Target, a PadR transcription regulator N-terminal domain-containing protein from bacteria: MIKFFLLKVLYKDKESYGYKIVKRIEELSEGLCRPTESTIYPALEQLKKGGYVEVRKESAGARVKKIYALNESGRSVYRAAAKAYGEIIPLLREAIML

Starting antibody Fv: VH: QVQLQESGPGLVKPSETLSLTCTVSGFSISGYSWHWVRQAPGKGLEWLGVIHGGVVPDYNTPFTSRLTISVDTSKNQFSLKLSSVTAADTAVYYCARNDDGGTGHWGQGTLVTVSS VL: EIVLTQSPDFQSVTPKEKVTITCRASQSVRWSLHWYQQKPDQSPKLLIKHANELASGIPSRFSGSGSGTDFTLTINSLEAEDAATYYCQQSFYFPYTFGQGTKLEIK

Folding the sequences together gives this model.
């Protein structure tokens, strides 16, 4: 679940960083998913190790800021997941309405 | 610790199908992206395609009509089939696993010669 | 398709010297640029990932820099074992592409 929203945020925004990603997930889920930076960093690391997310470090004064972006593999898996999700949602909606 | 090993025929006749298998040891195929790359003798590296998590394939454009990459999870293997081969397909074929950037684990490579 | 152009194609170098190899992309690949070393009859070996991150087990004399379209691989003090062909590779857009290679020889 969190990994799907990470992919979605990075797919839409092209690049982002920890705090901004948290805010964007909350926005895109209309408040239903409200992760913290501590919950997204393990998931981002897993996506990086899987070869879907690439990271650049930037200096901002005395701090180092990590900028995340999808590579094409990450975009490919997001499109596949979004398609599968779109195919299952109507079936779940019908089951709920019955 | 992670080992990848290509296997298959070293000689294939023109117009036939080149078929290779990569056997993975040291961890499961699930959760990673698996690549095929080739190198014609004396030439550079050419990316052929990838299968993500064992289910989502993506192929280099010239190969979309001829290339199939598939997975056999029970044998912890992934495979390449390239149909309608010509002499231009003679190359060393490598299988590889993604690192968290690029491809950090490679098989030793296997030469496939296309010749009548 | 993103074309990666390396410079030089070939370089003969004295041990202990600093070596610089460049890779230029035909359009921005941000930091999705990786460097590989390949010795004769061997598989490619990942050296640098994400433009500037040293891969596991790679000596610190190797480094990478750049982003967008212009990238550099540097070997700060060349050793004899560094004689090889070096490739850049991008993973920002399909198809993934490699540079044409740069062959380093020892004088």
């Amino acid at each position: 679940m969190i990994k799907f929203f990470l992919l979605k945020v990075l797919y839409k925004d092209k690049e982002s960083y920890g705090y901004k990603i948290v805010k964007r997930i909350e926005e895109l889920s209309e408040g239903l998913c409200r992760p913290t930076e501590s919950t997204i960093y393990p998931a981002l690391e897993q996506l990086k190790k899987g070869g879907y997310v690439e990271v650049r470090k930037e200096s901002a004064g005395a701090r180092v800021k990590k900028i995340y972006a999808l590579n094409e593999s990450g975009r490919s898996v997001y499109r596949a997941a979004a398609k599968a999700y779109g195919e299952i949602i109507p079936l779940l909606r019908e089951a709920i309405m019955l | 610790q992670v080992q990848l090993q290509e296997s298959g025929p070293g000689l294939v006749k023109p117009s036939e199908t080149l078929s290779l298998t990569c056997t993975v040891s040291g961890f499961s195929i699930s959760g990673y992206s698996w690549h095929w790359v080739r190198q014609a003798p004396g030439k550079g590296l050419e990316w052929l395609g990838v299968i993500h998590g064992g289910v989502v394939p993506d192929y280099n454009t010239p190969f979309t009509s001829r290339l199939t990459i598939s997975v056999d999870t029970s044998k912890n293997q992934f495979s390449l089939k390239l149909s309608s081969v010509t002499a231009a397909d003679t190359a060393v074929y490598y299988c590889a696993r993604n690192d968290d950037g690029g491809t950090g684990h490679w098989g030793q490579g296997t030469l496939v010669t296309v010749s009548s | 398709e993103i074309v990666l152009t390396q410079s030089p194609d070939f370089q003969s170098v004295t041990p202990k010297e600093k070596v610089t190899i460049t890779c230029r992309a035909s359009q921005s690949v941000r930091w999705s640029l990786h460097w590989y070393q390949q010795k004769p009859d061997q598989s490619p070996k990942l050296l640098i990932k994400h433009a500037n991150e040293l891969a596991s087990g790679i000596p610190s004399r190797f480094s990478g820099s750049g982003s967008g379209t212009d990238f550099t691989l540097t070997i700060n003090s060349l050793e004899a074992e560094d004689a090889a062909t070096y490739y850049c590779q991008q993973s920002f857009y399909f198809p993934y592409t490699f540079g044409q290679g740069t062959k380093l020889e020892i004088k």

The site spans the target's helical residues K48–G50, a loop at G51 and Y52, strands carrying E54, R56 and A69, and a helical face from E72 to A80, with E15 in a nearby loop. Numbering is sequential along each chain and follows no antibody scheme. All structures and binding effects are computed and would need experiments to confirm them.

In round 1, heavy-chain S33→E + light-chain R30→Y + light-chain Y96→F is predicted to weaken binding. Beforehand, S33 grazes target G50 and Y52, R30 forms a salt bridge with target E15, and Y96 hydrogen-bonds to target S73. The mutations remove the arginine's charge and the Y96 hydroxyl, but the variant cannot be placed reliably, so the cause is uncertain.

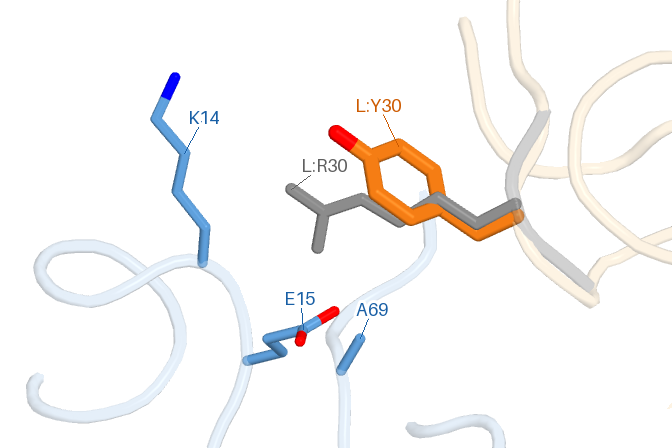
Light-chain R30→Y is overlaid on the earlier pose near target K14, E15 and A69, with the old side chain gray, the new one orange and target residues blue. In every panel, a dashed line is a polar contact in that particular model; only those that persist from model to model count as bonds in the text.

Round 2, light-chain S32→E + H34→Y + E53→W, is also predicted to weaken binding relative to the start. Originally S32 hydrogen-bonds to target E54, while H34 and E53 lightly touch target E54 and K48, respectively. No dependable structure emerges, though a glutamate at position 32 could plausibly repel E54.

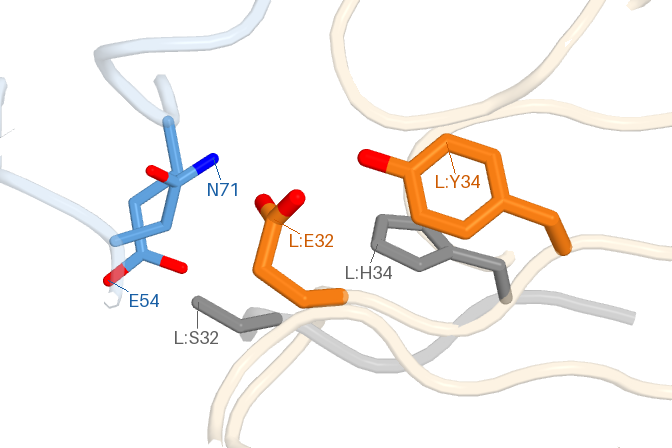
Light-chain S32→E + H34→Y is shown with target E54 and N71.

Weaker binding is likewise predicted for round 3, heavy-chain D58→T + light-chain R30→Q. In the start, D58 hydrogen-bonds to target S76 and R30 pairs with target E15. Neutral glutamine cannot form that salt bridge, but the new contacts are unresolved and either mutation could be responsible.

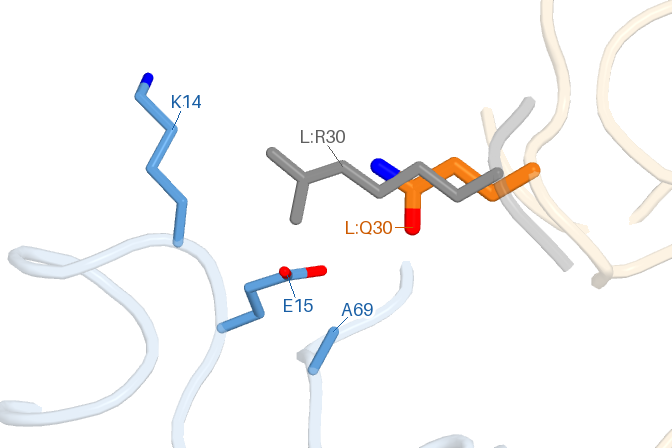
Light-chain R30→Q appears beside target K14, E15 and A69.

In round 4, heavy-chain W34→V is predicted to strengthen binding, and this variant becomes the working design. Neither residue at this CDR-H1 position keeps contact with the target, so the contacts do not explain the gain. An indirect effect on the loop's shape is possible.

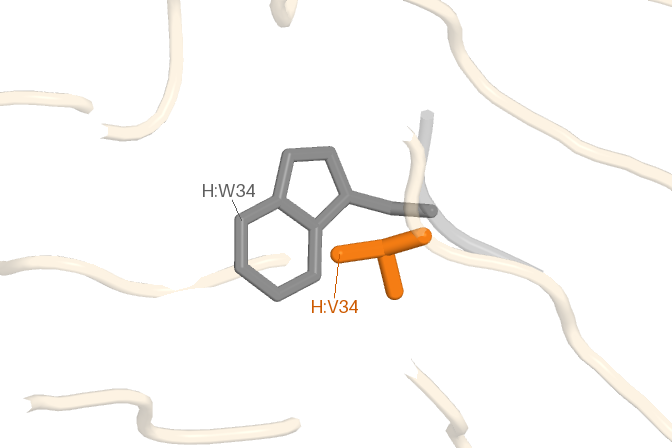
Heavy-chain W34→V is shown with no target residue near enough to draw.

Round 5 adds heavy-chain V56→L + light-chain Y93→R, which is predicted to strengthen binding and is carried forward. In CDR-H2, the longer leucine keeps valine's packing against target A80 and also reaches V77. In CDR-L3, Y93 only skims target E72 and R75, whereas arginine forms a salt bridge with E72 despite lying near the like-charged R75. Heavy-chain S33 and G53 gain hydrogen bonds to target G50 and Y52, and light-chain R30 loses its bridge to target E15. Either mutation may account for the gain.

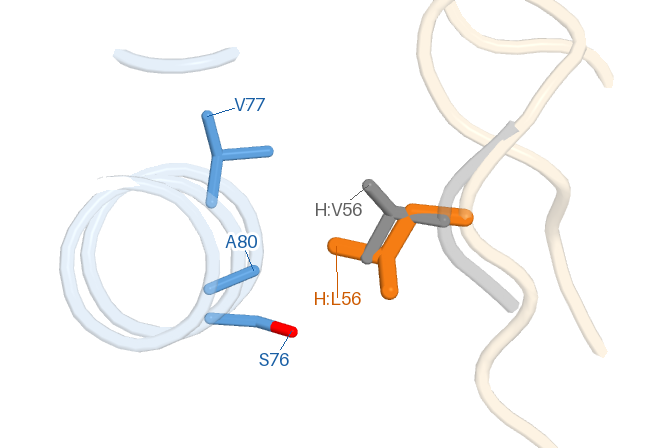
Heavy-chain V56→L is shown with target S76, V77 and A80.

Light-chain W31→F, in round 6, is predicted to weaken binding and is dropped. The CDR-L1 tryptophan lies across target E15, V55, R56, I67 and A69, while phenylalanine reaches only R56. Neighboring light-chain R30 regains its bridge to E15 but loses a hydrogen bond to the backbone of target K14. The smaller ring appears to give up packing without enough in return.

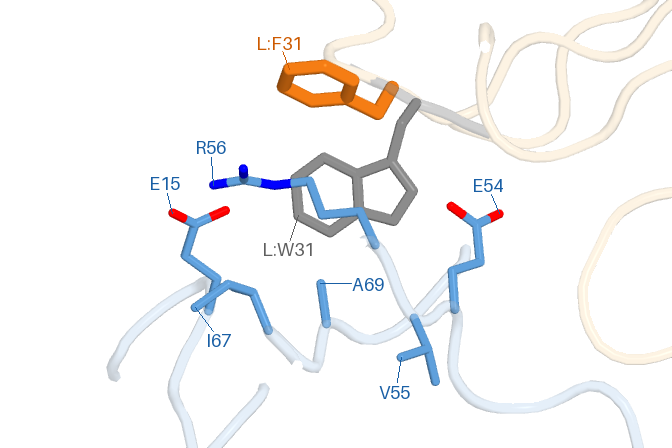
Light-chain W31→F appears among target E15, E54, V55, R56, I67 and A69.

In round 7, heavy-chain H52→N + L56→I leaves predicted binding about the same and is not adopted. Asparagine retains the histidine's packing on target Y52 and V77 and hydrogen-bonds to S73, while isoleucine covers target V77 and A80 as leucine does. These CDR-H2 positions seem to tolerate modest changes, even though a backbone bond to target G50 and the salt bridge from heavy-chain D100 to target K48 are lost.

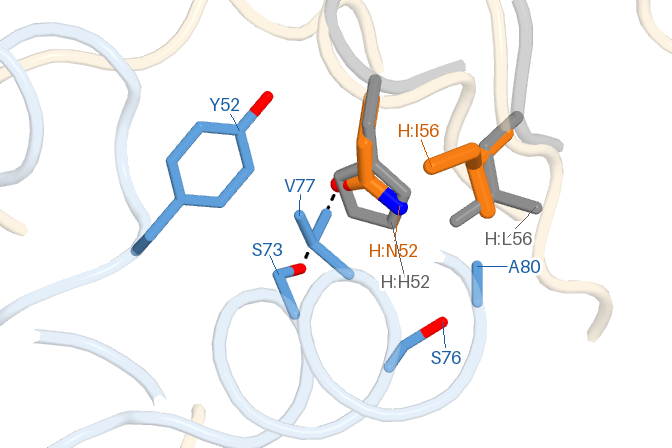
Heavy-chain H52→N + L56→I is shown with target Y52, S73, S76, V77 and A80.

Round 8, heavy-chain D58→N + light-chain R93→Y, is predicted to weaken binding. N58 preserves the hydrogen bond to target S76, but tyrosine gives up the salt bridge to target E72. That loss, or the missing charge at position 58, may outweigh gains elsewhere, including a restored bridge from light-chain R30 to target E15.

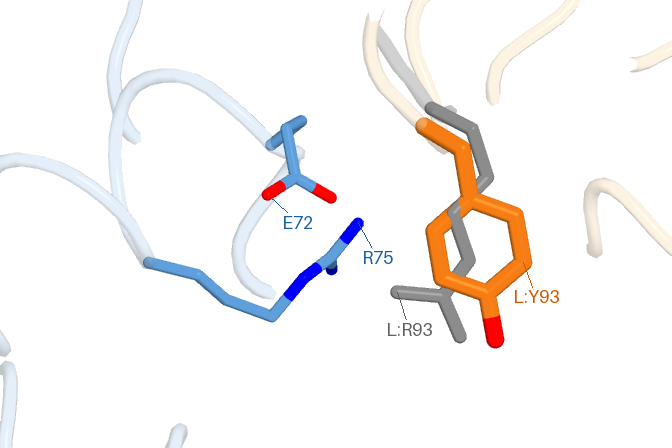
Light-chain R93→Y appears beside target E72 and R75.

Light-chain W31→H + F94→R is predicted to weaken binding sharply in round 9. In the working design, W31 covers the target patch around V55, I67 and A69, and F94 in CDR-L3 rests against target E72 and S73. More polar replacements could disrupt packing at either place, although the variant's position is too uncertain to show this.

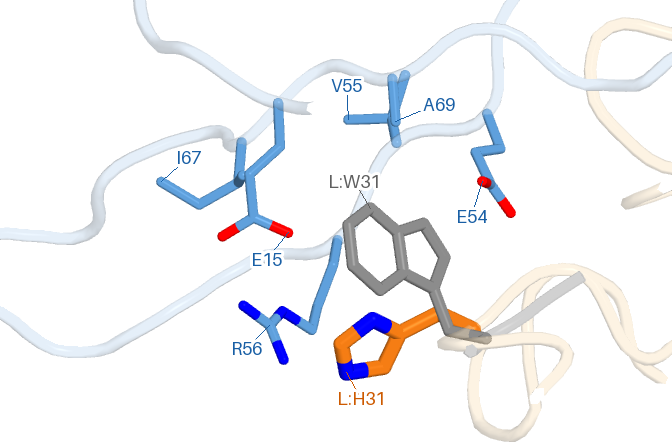
Light-chain W31→H is overlaid on the earlier pose with target E15, E54, V55, R56, I67 and A69.

In round 10, heavy-chain D58→P is predicted to weaken binding. Proline has no polar side chain to hydrogen-bond with target S76 and makes no lasting contact. Heavy-chain Y59 packs against S76 instead, but heavy-chain S33 and G53 lose their bonds to target G50 and Y52, suggesting that the rigid residue also shifts the surrounding fit.

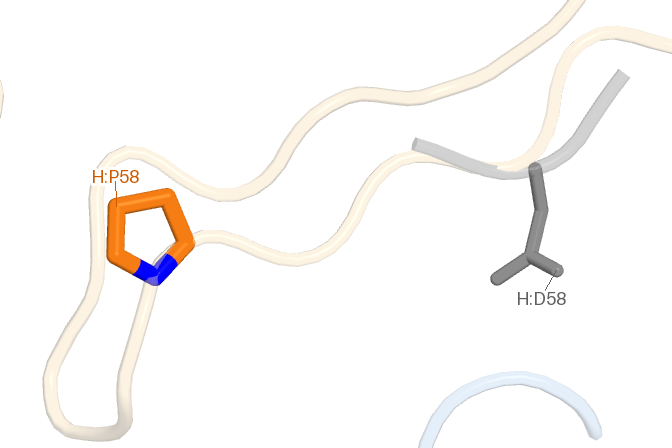
Heavy-chain D58→P is shown with the old binder overlaid on the new pose and no target residue near enough to draw.

Round 11, heavy-chain L56→V + T103→L, is predicted to strengthen binding, and both mutations enter the working design. Valine keeps target A80 but releases V77, and position 103 in CDR-H3 has no stable target contact before or after. Elsewhere, heavy-chain H52 gains a hydrogen bond to target S73 and light-chain W31 gains one to the backbone of target E54, while some heavy-chain contacts with target G50–Y52 disappear. The mutated residues' own contacts do not explain the result, which may reflect a resettling of the interface.

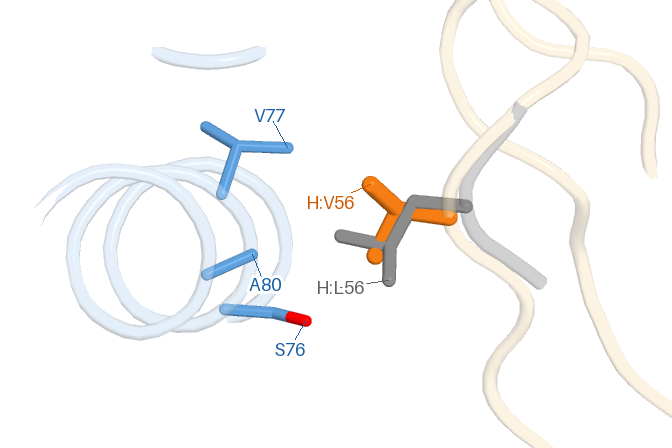
Heavy-chain L56→V is shown with target S76, V77 and A80.

Much weaker binding is predicted for light-chain H50→R in round 12. The CDR-L2 histidine packs against target E54 and hydrogen-bonds to the backbone of V55. Arginine still meets E54 but loses that bond and brings a positive charge close to target K48. The hydrogen bonds gained in round 11 also disappear. Repulsion and extra length are plausible causes, even with an acidic residue nearby.

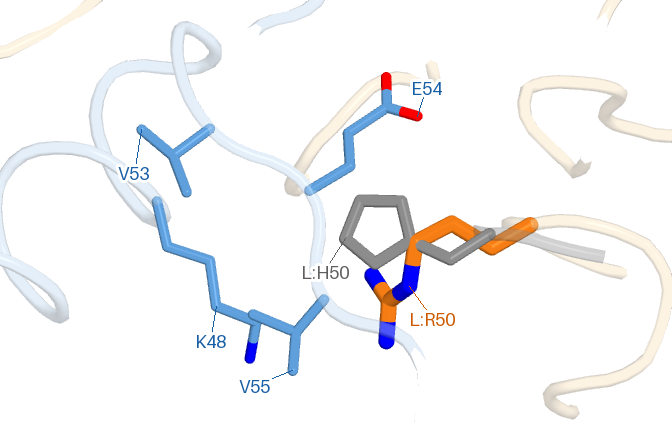
Light-chain H50→R appears with target K48, V53, E54 and V55.

In round 13, light-chain W31→G + R93→Y + Y96→Q is predicted to strengthen binding and becomes the working design. Glycine gives up the tryptophan's broad packing, but its backbone hydrogen-bonds to target E54, and light-chain R30 now packs there too. R93 has already lost its bridge to target E72, so tyrosine removes a charge near target R75 at little apparent cost. Q96 only brushes target S73, to which Y96 was hydrogen-bonded.

Light-chain H34 and S91 lose their bonds to E54, while heavy-chain V56 reaches target V77 and heavy-chain N98 bonds to the backbone of target G50. Removing the side chain at position 31 may let CDR-L1 settle around E54 in a way that phenylalanine does not, although no mutation here is tested alone.

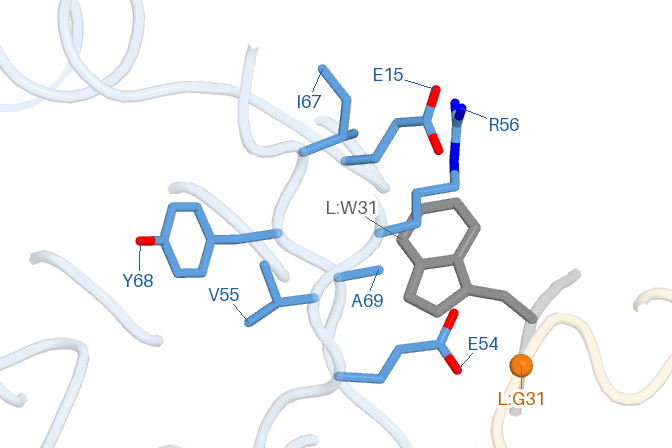
Light-chain W31→G is shown with target E15, E54, V55, R56, I67, Y68 and A69.

Round 14, heavy-chain D100→Q + light-chain F94→Y, is predicted to weaken binding. In CDR-H3, glutamine still lies against target K48 but cannot keep the aspartate's salt bridge. Y94 stays on target E72 and trades packing on S73 for a hydrogen bond. Heavy-chain contacts from V56 to target V77 and from N98 to target K49 are also lost. The missing bridge may contribute, but its loss in round 7 comes with no net penalty.

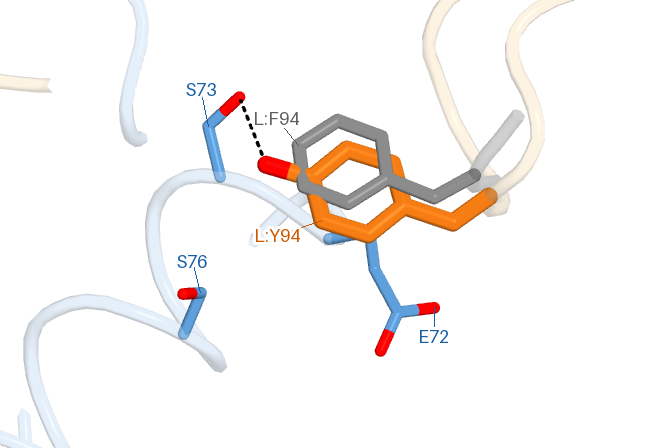
Light-chain F94→Y appears beside target E72, S73 and S76.

Light-chain R30→K + S32→E + S91→N, in round 15, is predicted to weaken binding greatly. Before the change, R30 bridges to target E15 and E54, S32 bonds to E54 through both backbone and side chain, and S91 grazes target N71 and E72. The variant yields no trustworthy structure. As in round 2, repulsion between E32 and target E54 is a reasonable but unisolated explanation.

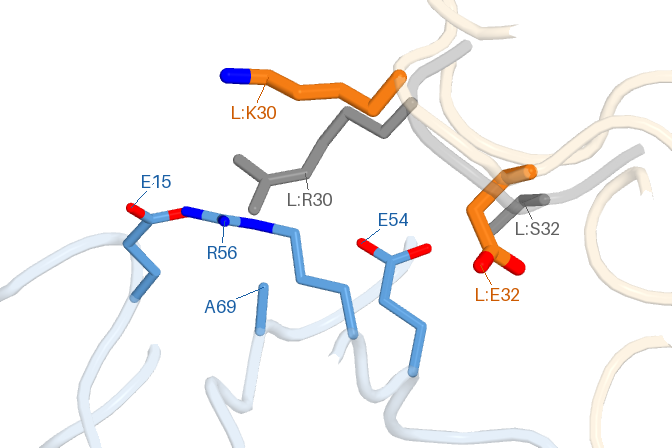
Light-chain R30→K + S32→E is shown with target E15, E54, R56 and A69.

In round 16, heavy-chain Y32→M + light-chain V29→G is predicted to weaken binding markedly. Both original residues make only marginal contact, Y32 with target K49 and Y52, and V29 with target E54. Methionine still skims K49, and glycine has no persistent contact. However, light-chain R30, G31 and S32 lose packing or backbone bonds to E54, even as light-chain H50 gains a bond to it. A second glycine may leave CDR-L1 too flexible, though the methionine could also contribute.

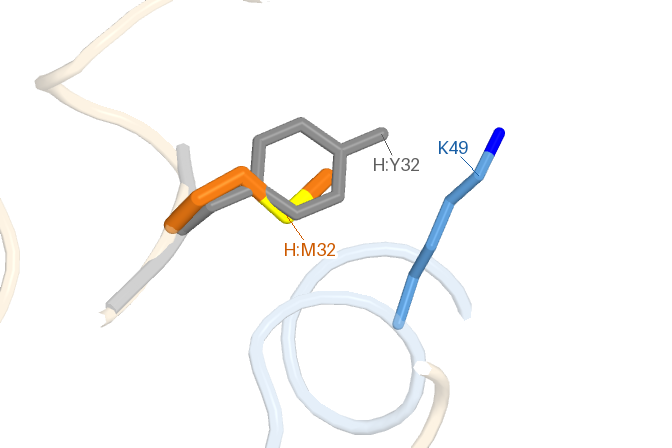
Heavy-chain Y32→M appears beside target K49.

Round 17, heavy-chain H52→Y + light-chain F94→R, is also predicted to weaken binding severely. H52 fits against target Y52, S73 and V77, and F94 against target E72 and S73. The variant cannot be positioned with confidence. Tyrosine may be too bulky, and the similar result in round 9 casts suspicion on arginine at position 94.

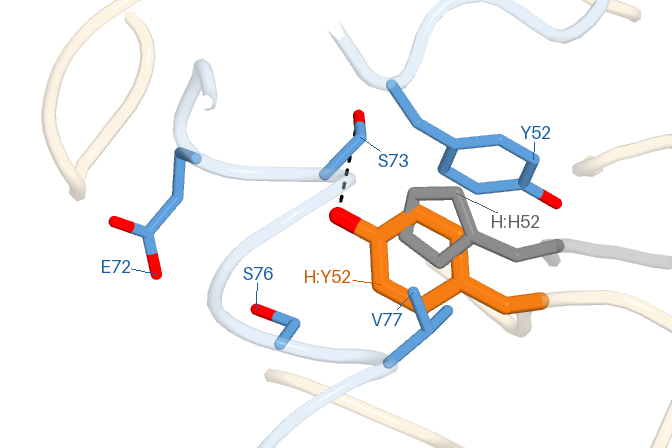
Heavy-chain H52→Y is shown with target Y52, E72, S73, S76 and V77.

The best design overall comes from round 13. It carries heavy-chain W34→V + T103→L and light-chain W31→G + Y96→Q, with heavy-chain V56 and light-chain Y93 back at their starting identities. Its interface is modelled with confidence, and it is predicted to bind far more strongly than the start.

Final sequence: VH: QVQLQESGPGLVKPSETLSLTCTVSGFSISGYSVHWVRQAPGKGLEWLGVIHGGVVPDYNTPFTSRLTISVDTSKNQFSLKLSSVTAADTAVYYCARNDDGGLGHWGQGTLVTVSS VL: EIVLTQSPDFQSVTPKEKVTITCRASQSVRGSLHWYQQKPDQSPKLLIKHANELASGIPSRFSGSGSGTDFTLTINSLEAEDAATYYCQQSFYFPQTFGQGTKLEIK

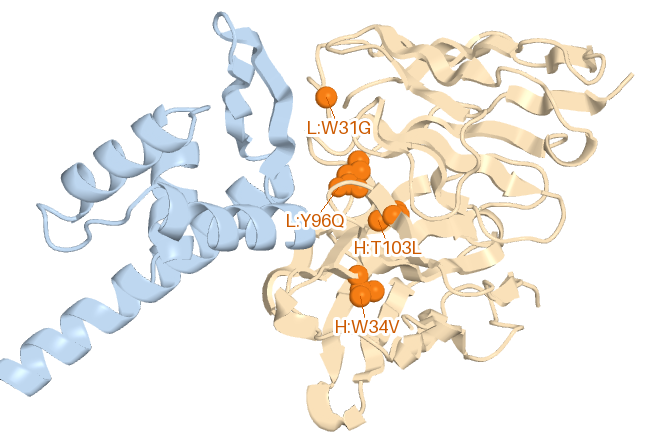
The whole final complex is shown with the target pale blue, the binder pale orange and side chains that differ from the start as orange spheres.

The predictions favor a binder that surrounds target E54 with CDR-L1: arginine at light-chain 30 to pair with target E15 and E54, and small residues, G31 and S32, to supply hydrogen bonds. Glycine at 31 is supported only alongside its companion mutations. Light-chain H50 packs on the same glutamate, and light-chain V29 may steady the loop. Along the target's E72–A80 helix, they favor aromatic packing from light-chain F94, a compact polar residue at heavy-chain 52, an aliphatic one at heavy-chain 56, and heavy-chain D58 bonding to target S76. At target K48–G50, heavy-chain D100 supplies a complementary charge and N98 bonds to the backbone. Away from the interface, valine is preferred to tryptophan at heavy-chain 34.

The clearest choices to avoid are arginine at light-chain 50, proline at heavy-chain 58 and phenylalanine in place of light-chain W31, each predicted to weaken binding on its own. Glutamate at light-chain 32, arginine at light-chain 94 and replacements of light-chain R30 also consistently accompany weaker predicted binding, though they are tested only in combination.